The target is a histone deacetylase from Streptomyces.

Target sequence: MRAERLGRYLAACRDPAAPRASRAVVTAGTVYFATESRRWGGGRALCDPGAPGTVWARAYLLTAGQFSDIAAQEMYRTAGEDLDLSEVVARGRVEFGPGRYETVVCCGEPAGVPLLTFTAPWALGEVTLRPPAGAYLWQIAAGLREAGAWDDEEIVRYLATRPGAAGRWGVAELRGLIAGDFPKTG

Starting binder: MIKLNGVEVDPDNAYVWLVDWRFGTRIPYRFVYKTKKGWKTLLAAFDDEDEAREFYQKLVEAA

Here is the predicted structure of the unmutated complex.
């Protein structure tokens, strides 16, 4: 992780305390790249938890209030109001809005504590793939490396096989990117 | 009290795992702006600084 990035979300929460724990996790589904930002010139990461495959991530143990205040920043909702998470825990999924990170999915409940993530309301096949920019991939690769569960070759193969990156980013290019051979772009 | 990943968790506090597969590719911004009712704060995450700047300009114009 880019623990610095989570810290920016937490600083704006009602409770700005650091996460109580963090760990690498693997959940069901597919990360893919679609939708192009005008500034990045490339696809952005999206997740389809219903698609075949695995999602490599880092999980942070937070209060439901901290989660709700982070969600407000992702969904442009009024801060300081708790989301009703009971339905997502009970039903596995709730759409809070139409945006690409405004659906909450429960990916499991290890030791009775739900794994929640932000995703799009649409499936992988409902959106046009777009290759991501190198700087965007670099940020994700850096986070995967920080999580401590994957070596560089595993990270390269994971990223090279994501829909949107496959066929557009080769293994050699990705090795160069994560070794620092590509300059970062803003 | 329950333990999760070596940390005791008070079951009377609702806890969740936030699963982050993007690894911080969006940046949250804090906007402070003046309205007729006084100063307001809005928090929003964006993919880049230029998106955030455009959003802020619209907030100020509407206020």
């Amino acid at each position: 992780m880019r623990a610095e990035r989570l810290g920016r979300y937490l600083a704006a929460c009602r409770d700005p305390a650091a996460p109580r724990a963090s760990r690498a996790v693997v959940t069901a589904g597919t990360v893919y790249f679609a939708t192009e930002s005008r500034r990045w010139g490339g696809g952005r990461a999206l997740c389809d938890p219903g698609a075949p495959g695995t999602v490599w991530a880092r999980a942070y143990l937070l209060t439901a209030g901290q989660f709700s205040d982070i969600a407000a920043q992702e969904m442009y909702r009024t801060a300081g109001e708790d989301l009703d998470l009971s339905e997502v825990v009970a039903r596995g999924r709730v759409e809070f809005g139409p945006g690409r990170y405004e659906t909450v999915v429960c990916c499991g409940e290890p030791a009775g504590v739900p794994l929640l993530t932000f995703t799009a309301p649409w499936a992988l096949g409902e959106v046009t793939l777009r290759p991501p920019a190198g700087a965007y991939l670099w940020q994700i690769a850096a986070g995967l490396r920080e999580a401590g569960a994957w070596d560089d070759e595993e990270i390269v193969r994971y990223l090279a096989t994501r829909p949107g990156a496959a066929g557009r980013w080769g293994v050699a290019e990705l090795r160069g990117l994560i070794a620092g051979d590509f300059p970062k772009t803003g | 009290m329950i333990k999760l990943n070596g940390v005791e968790v008070d079951p009377d506090n609702a806890y969740v795992w936030l699963v982050d597969w993007r690894f911080g590719t969006r940046i949250p911004y804090r906007f402070v702006y003046k309205t007729k009712k006084g100063w307001k704060t809005l928090l929003a995450a964006f993919d880049d600084e230029d998106e955030a700047r455009e959003f802020y300009q619209k907030l100020v114009e509407a206020a």

All structures and binding changes here were predicted by a computational model, not measured.

In the model, Arg26→Phe appeared to leave the binder worse at binding the target. The loop arginine had formed a salt bridge with target Glu74 and a hydrogen bond with Tyr76. Phenylalanine lay against target Arg44 and Tyr101 but could make neither bond, which probably outweighed removing a positive charge near target Arg100. The starting design remained the template, the best design so far and the basis for the next variant.

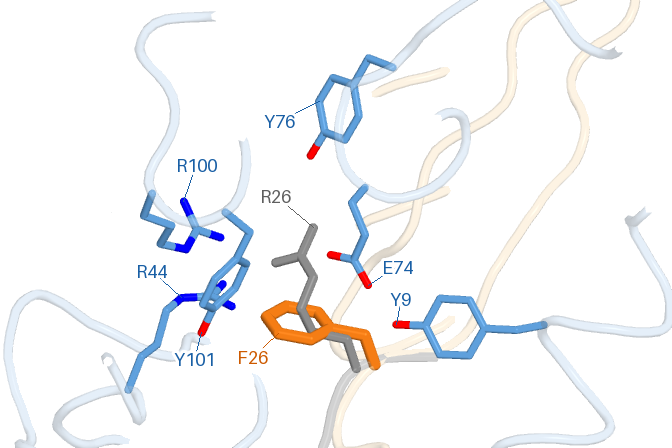
Arg26→Phe near target Glu74, Tyr76 and Tyr101, with the old side chain gray, the new one orange and target residues blue. The close-ups each come from a single predicted structure, whose polar contacts are dashed; the text goes by what most predictions agree on, which may be fewer bonds.

Compared with the template, the variant carrying Leu4→Ala and Arg22→Asn showed a loss of predicted affinity. Binder position 4 had no steady target contact either way. Arg22, however, had also paired with target Glu74, while the shorter, neutral asparagine only grazed Ala45, Tyr101 and Ile140. The missing salt bridge is the likelier cause, though the replacements were not tested separately.

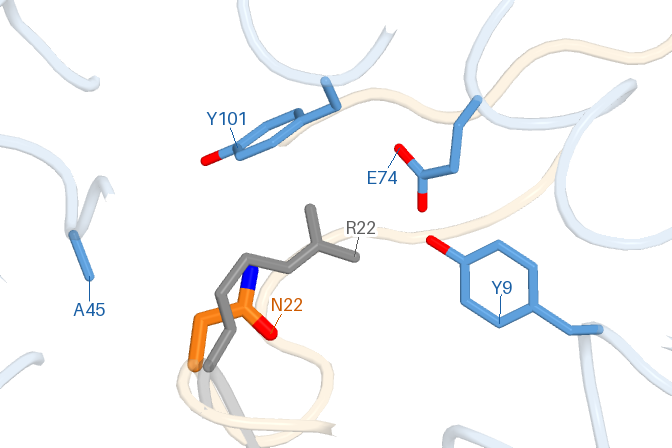
Arg22→Asn near target Ala45, Glu74 and Tyr101.

The binder with Ile27→Leu was predicted to underperform the template by a wide margin. Isoleucine had touched target Arg5, and with leucine the model could not place the binder reliably. That contact hardly explains so large an effect, but isoleucine branches close to the backbone and may suit this strand better.

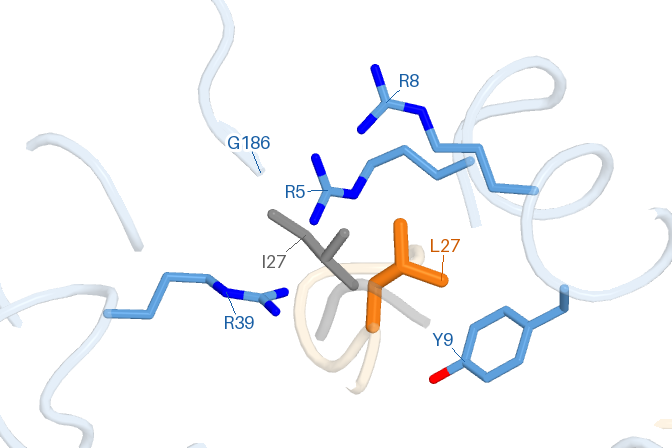
Ile27→Leu near target Arg5, Arg8 and Tyr9.

Together, Trp21→Thr and Leu43→Ser appeared to improve binding in the model. The loop tryptophan had spread across target Val31, Cys47, Val55, Tyr101 and their neighbors, whereas threonine kept to Cys47 and Val55. Serine exchanged leucine's contact with target Ala12 for a hydrogen bond to Gln73, and binder Glu51 gained a salt bridge with target Arg100. Smaller side chains may have let the binder settle better, but neither replacement can take the credit alone. This variant became the template.

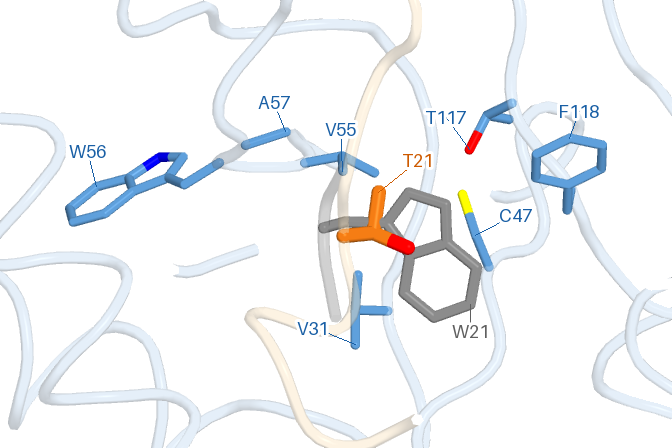
Trp21→Thr near target Val31, Cys47, Val55 and Thr117.

Against the new template, Pro11→Glu with Trp17→Thr brought a large loss of predicted affinity, and the binder's position became uncertain. Pro11 had made no steady target contact. Trp17 had sat in a strand bonded to the target's backbone, its rings covering target Ala21, Arg23, Leu61, Val113 and Leu115. Threonine probably cannot fill that space, although losing the proline may also have mattered.

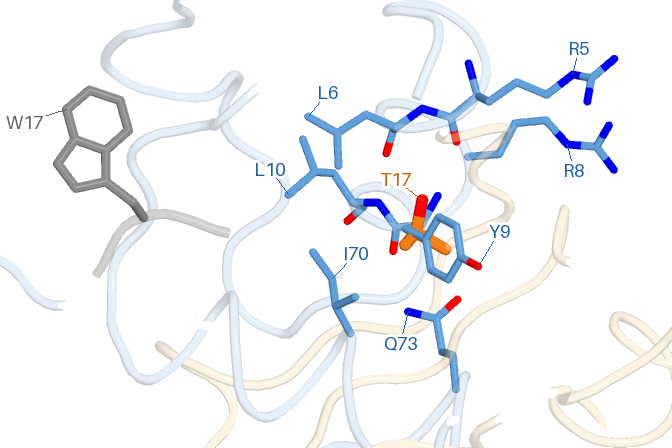
Trp17→Thr laid onto the template's pose, with target Arg5, Tyr9, Ile70 and Gln73 drawn.

The variant with Leu18→Lys fell far behind the template in predicted binding. Lysine kept leucine's backbone hydrogen bond to target Tyr60 and its contacts with Leu62, Phe67, Ile70 and Phe118. Those side chains are all hydrophobic, so the likely cost was burying a charge with no partner to balance it.

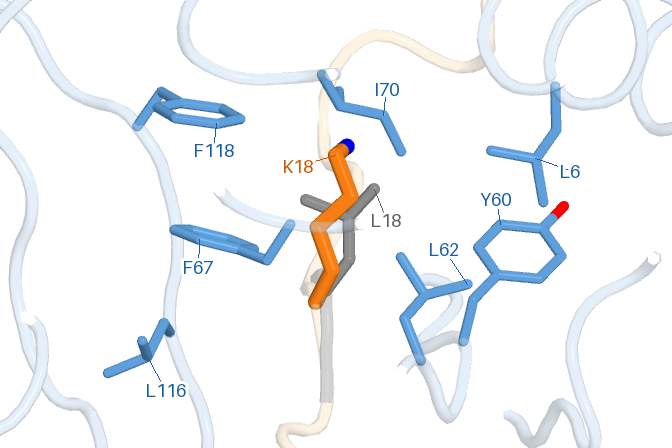
Leu18→Lys among target Leu62, Phe67, Ile70 and Phe118.

Tried again on the current template, Ile27→Leu appeared to leave the binder much worse at binding in the model. Isoleucine had still touched target Arg5, and leucine again gave no dependable binding arrangement. The repeat suggests that side-chain shape matters here, since the two residues are equal in size.

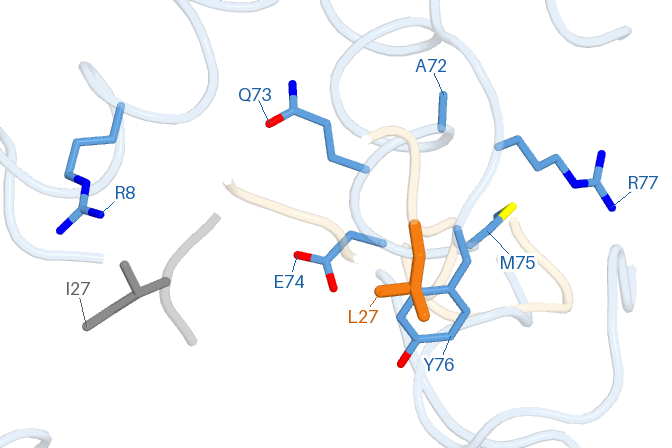
Ile27→Leu laid onto the template's pose, with target Arg8, Gln73 and Tyr76 drawn.

The binder carrying Ser43→Ala showed essentially no change in predicted affinity. Alanine still touched target Gln73 without serine's hydrogen bond, and binder Glu51 lost its salt bridge to target Arg100. Neither bond therefore seems essential. The template kept serine.

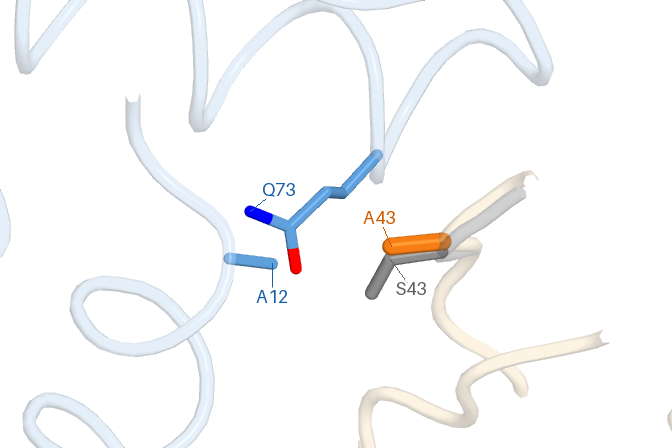
Ser43→Ala near target Ala12 and Gln73.

With Leu4→Met, the binder was predicted to roughly match the template. The flexible methionine reached target Pro114, where leucine had made no steady contact, but this touch apparently added little. Leucine stayed.

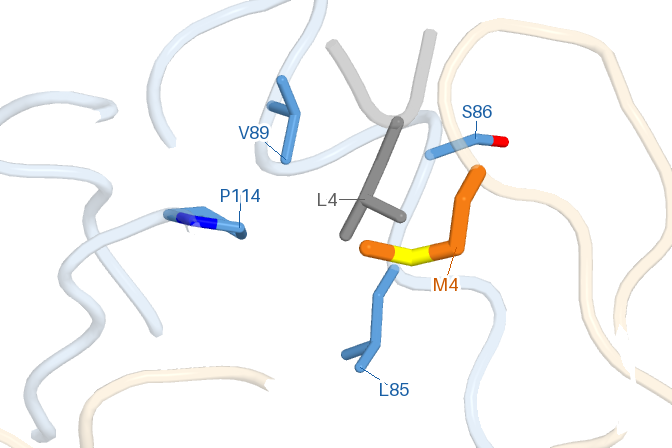
Leu4→Met near target Leu85, Val89 and Pro114.

In the model, Pro28→Val appeared to make the binder better at binding the target. Both residues rested against target Arg8 and Tyr9, and the small contact shifts elsewhere offered no clear explanation. Valine suits a strand and restores the backbone NH that proline lacks, so it may have steadied the binder's fold. The replacement joined the template.

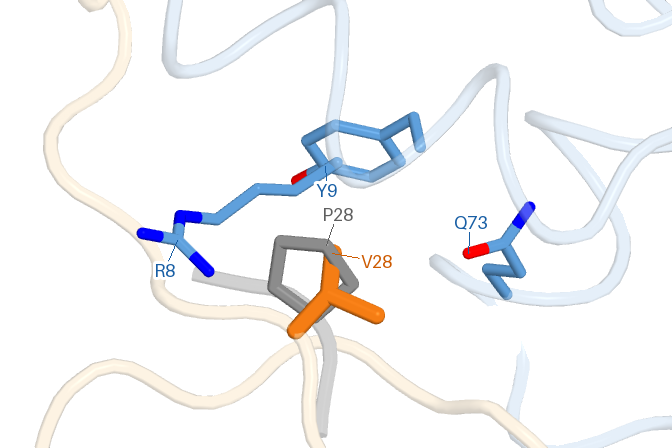
Pro28→Val near target Arg8, Tyr9 and Gln73.

The variant combining Ala44→Pro and Glu51→Asp showed a steep drop in predicted affinity and could not be placed with confidence. Ala44 had touched target Tyr76 from a strand, and Glu51 had reached from a helix to target Arg100. Proline could distort the strand and the shorter aspartate could miss its partner, but their effects cannot be separated here.

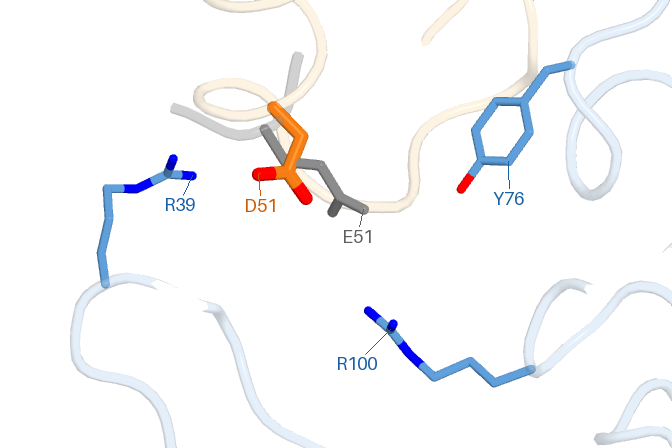
Glu51→Asp laid onto the template's pose, near target Arg39, Tyr76 and Arg100.

The binder with Phe23→Tyr was predicted to outbind the template. Tyrosine kept this loop position's contacts with target Ala57, Ile140 and Leu144, gave up those with Arg2 and Gly143, and reached Val31. It also formed hydrogen bonds to target Tyr158 and the backbone of Trp56, while binder Thr21 gained one to target Thr117. The pocket seems to suit a hydrophobic ring with a polar tip. This variant became the template.

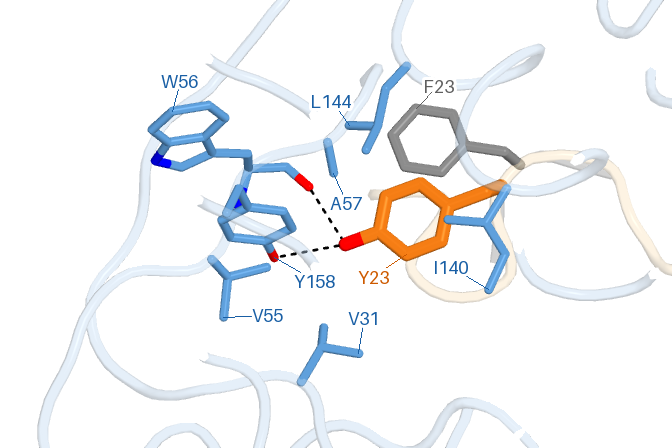
Phe23→Tyr among target Trp56, Ala57, Ile140, Leu144 and Tyr158.

Val7→Asp appeared to leave the binder far worse at binding, with no convincing placement in the model. Valine had lain against target Leu61 from one of the binder's strands. Aspartate is charged and a poor strand former, so it may have upset both the contact and the fold.

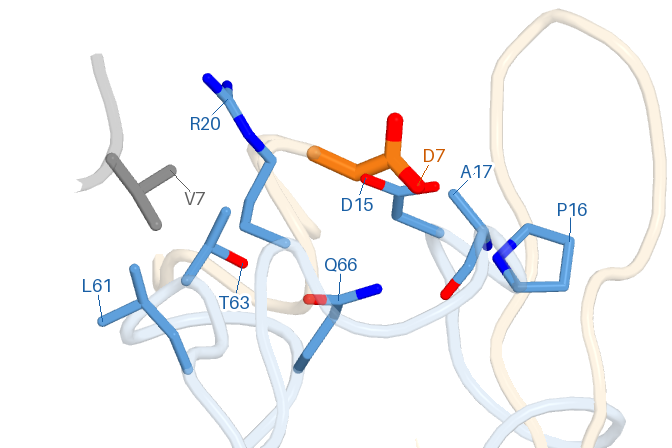
Val7→Asp laid onto the template's pose, near target Arg20, Leu61 and Thr63.

Relative to the template, the variant with Phe46→Leu and Asp47→Glu suffered a large loss of predicted affinity, and its interface could not be defined. Phe46 had leaned on target Tyr76, and Asp47 had formed salt bridges with target Arg44 and Arg100. Losing the ring or lengthening the acid could each have spoiled the fit.

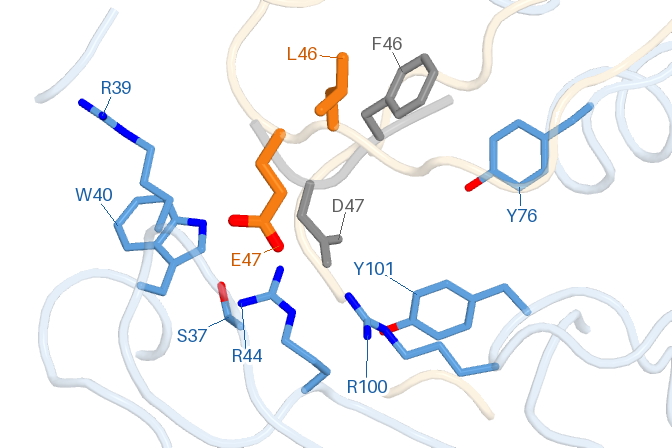
Phe46→Leu and Asp47→Glu laid onto the template's pose, near target Arg44, Tyr76 and Arg100.

The binder with Asn5→Ala and Val16→Gln was expected to bind much more weakly than the template and had no reliable position on the target. Asn5 had only brushed target Arg23 and Ala111. Val16 had bonded to the backbone of target Leu62 and nestled against Phe67, Pro114 and Leu116. A longer, polar glutamine in that hydrophobic patch is the stronger suspect, though it was not tested alone.

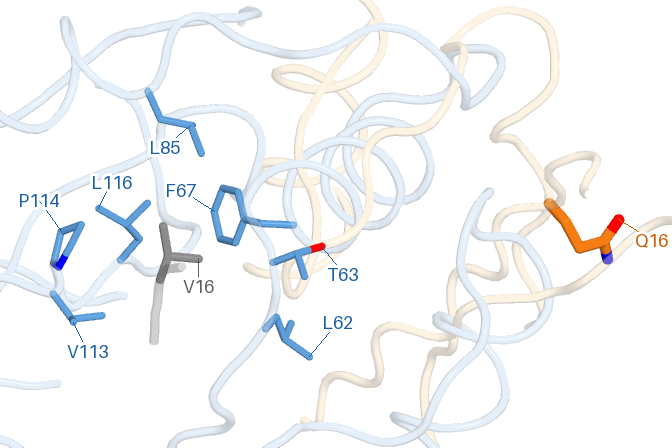
Val16→Gln laid onto the template's pose, near target Phe67, Pro114 and Leu116.

In the model, Ala44→Gly appeared to weaken binding sharply, again leaving the binder's placement uncertain. Glycine removed the methyl group that had touched target Tyr76 and probably loosened the strand beside binder Ala45, which bonded to the backbone of target Gln73. The earlier proline variant also fits a need for regular strand geometry here.

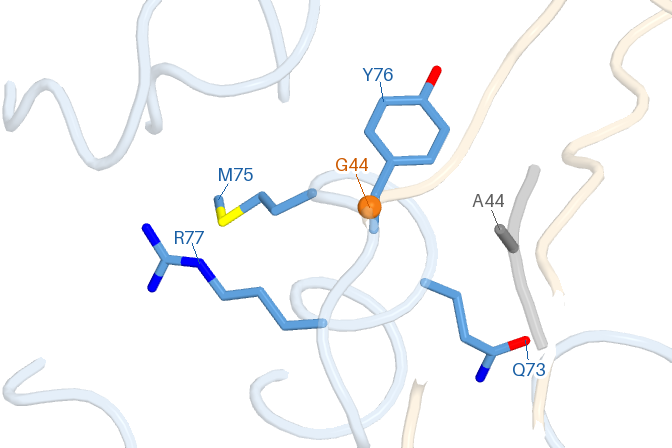
Ala44→Gly laid onto the template's pose, near target Gln73, Tyr76 and Arg77.

The best design carried Trp21→Thr, Phe23→Tyr, Pro28→Val and Leu43→Ser. It was predicted to bind far better than the starting binder, with a confidently modelled interface.

Final binder: MIKLNGVEVDPDNAYVWLVDTRYGTRIVYRFVYKTKKGWKTLSAAFDDEDEAREFYQKLVEAA

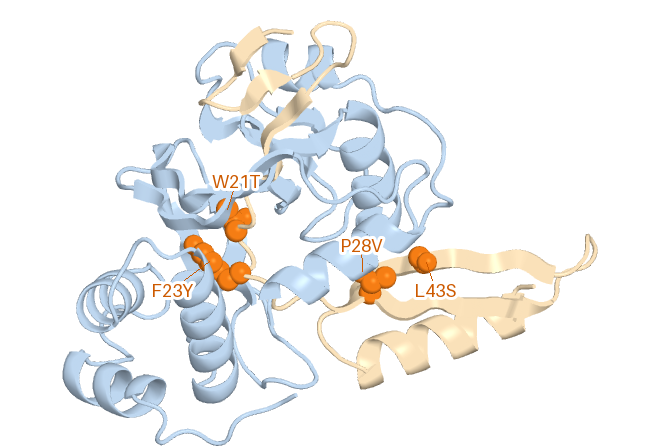
The final complex, with the target pale blue, the binder pale orange and side chains that differ from the start as orange spheres.

For this target, the predictions favor a binder strand that bonds to the target's backbone and presents hydrophobic side chains at Val16, Trp17 and Leu18, with Val7 nearby against target Leu61. In the following loop, they favor tyrosine at 23 for its ring and hydrogen bonds, and Arg22 and Arg26 facing target Glu74. Small residues served at binder positions 21 and 43, while Ile27, Val28 and Ala44 suited their strands. Binder Phe46 against target Tyr76, and Asp47 between target Arg44 and Arg100, look worth keeping, though they were only changed together.

The predictions argue against putting charges at binder positions 7 or 18, removing the arginines that meet target Glu74, or using leucine at 27. They also discourage proline or glycine in the strands that meet the target.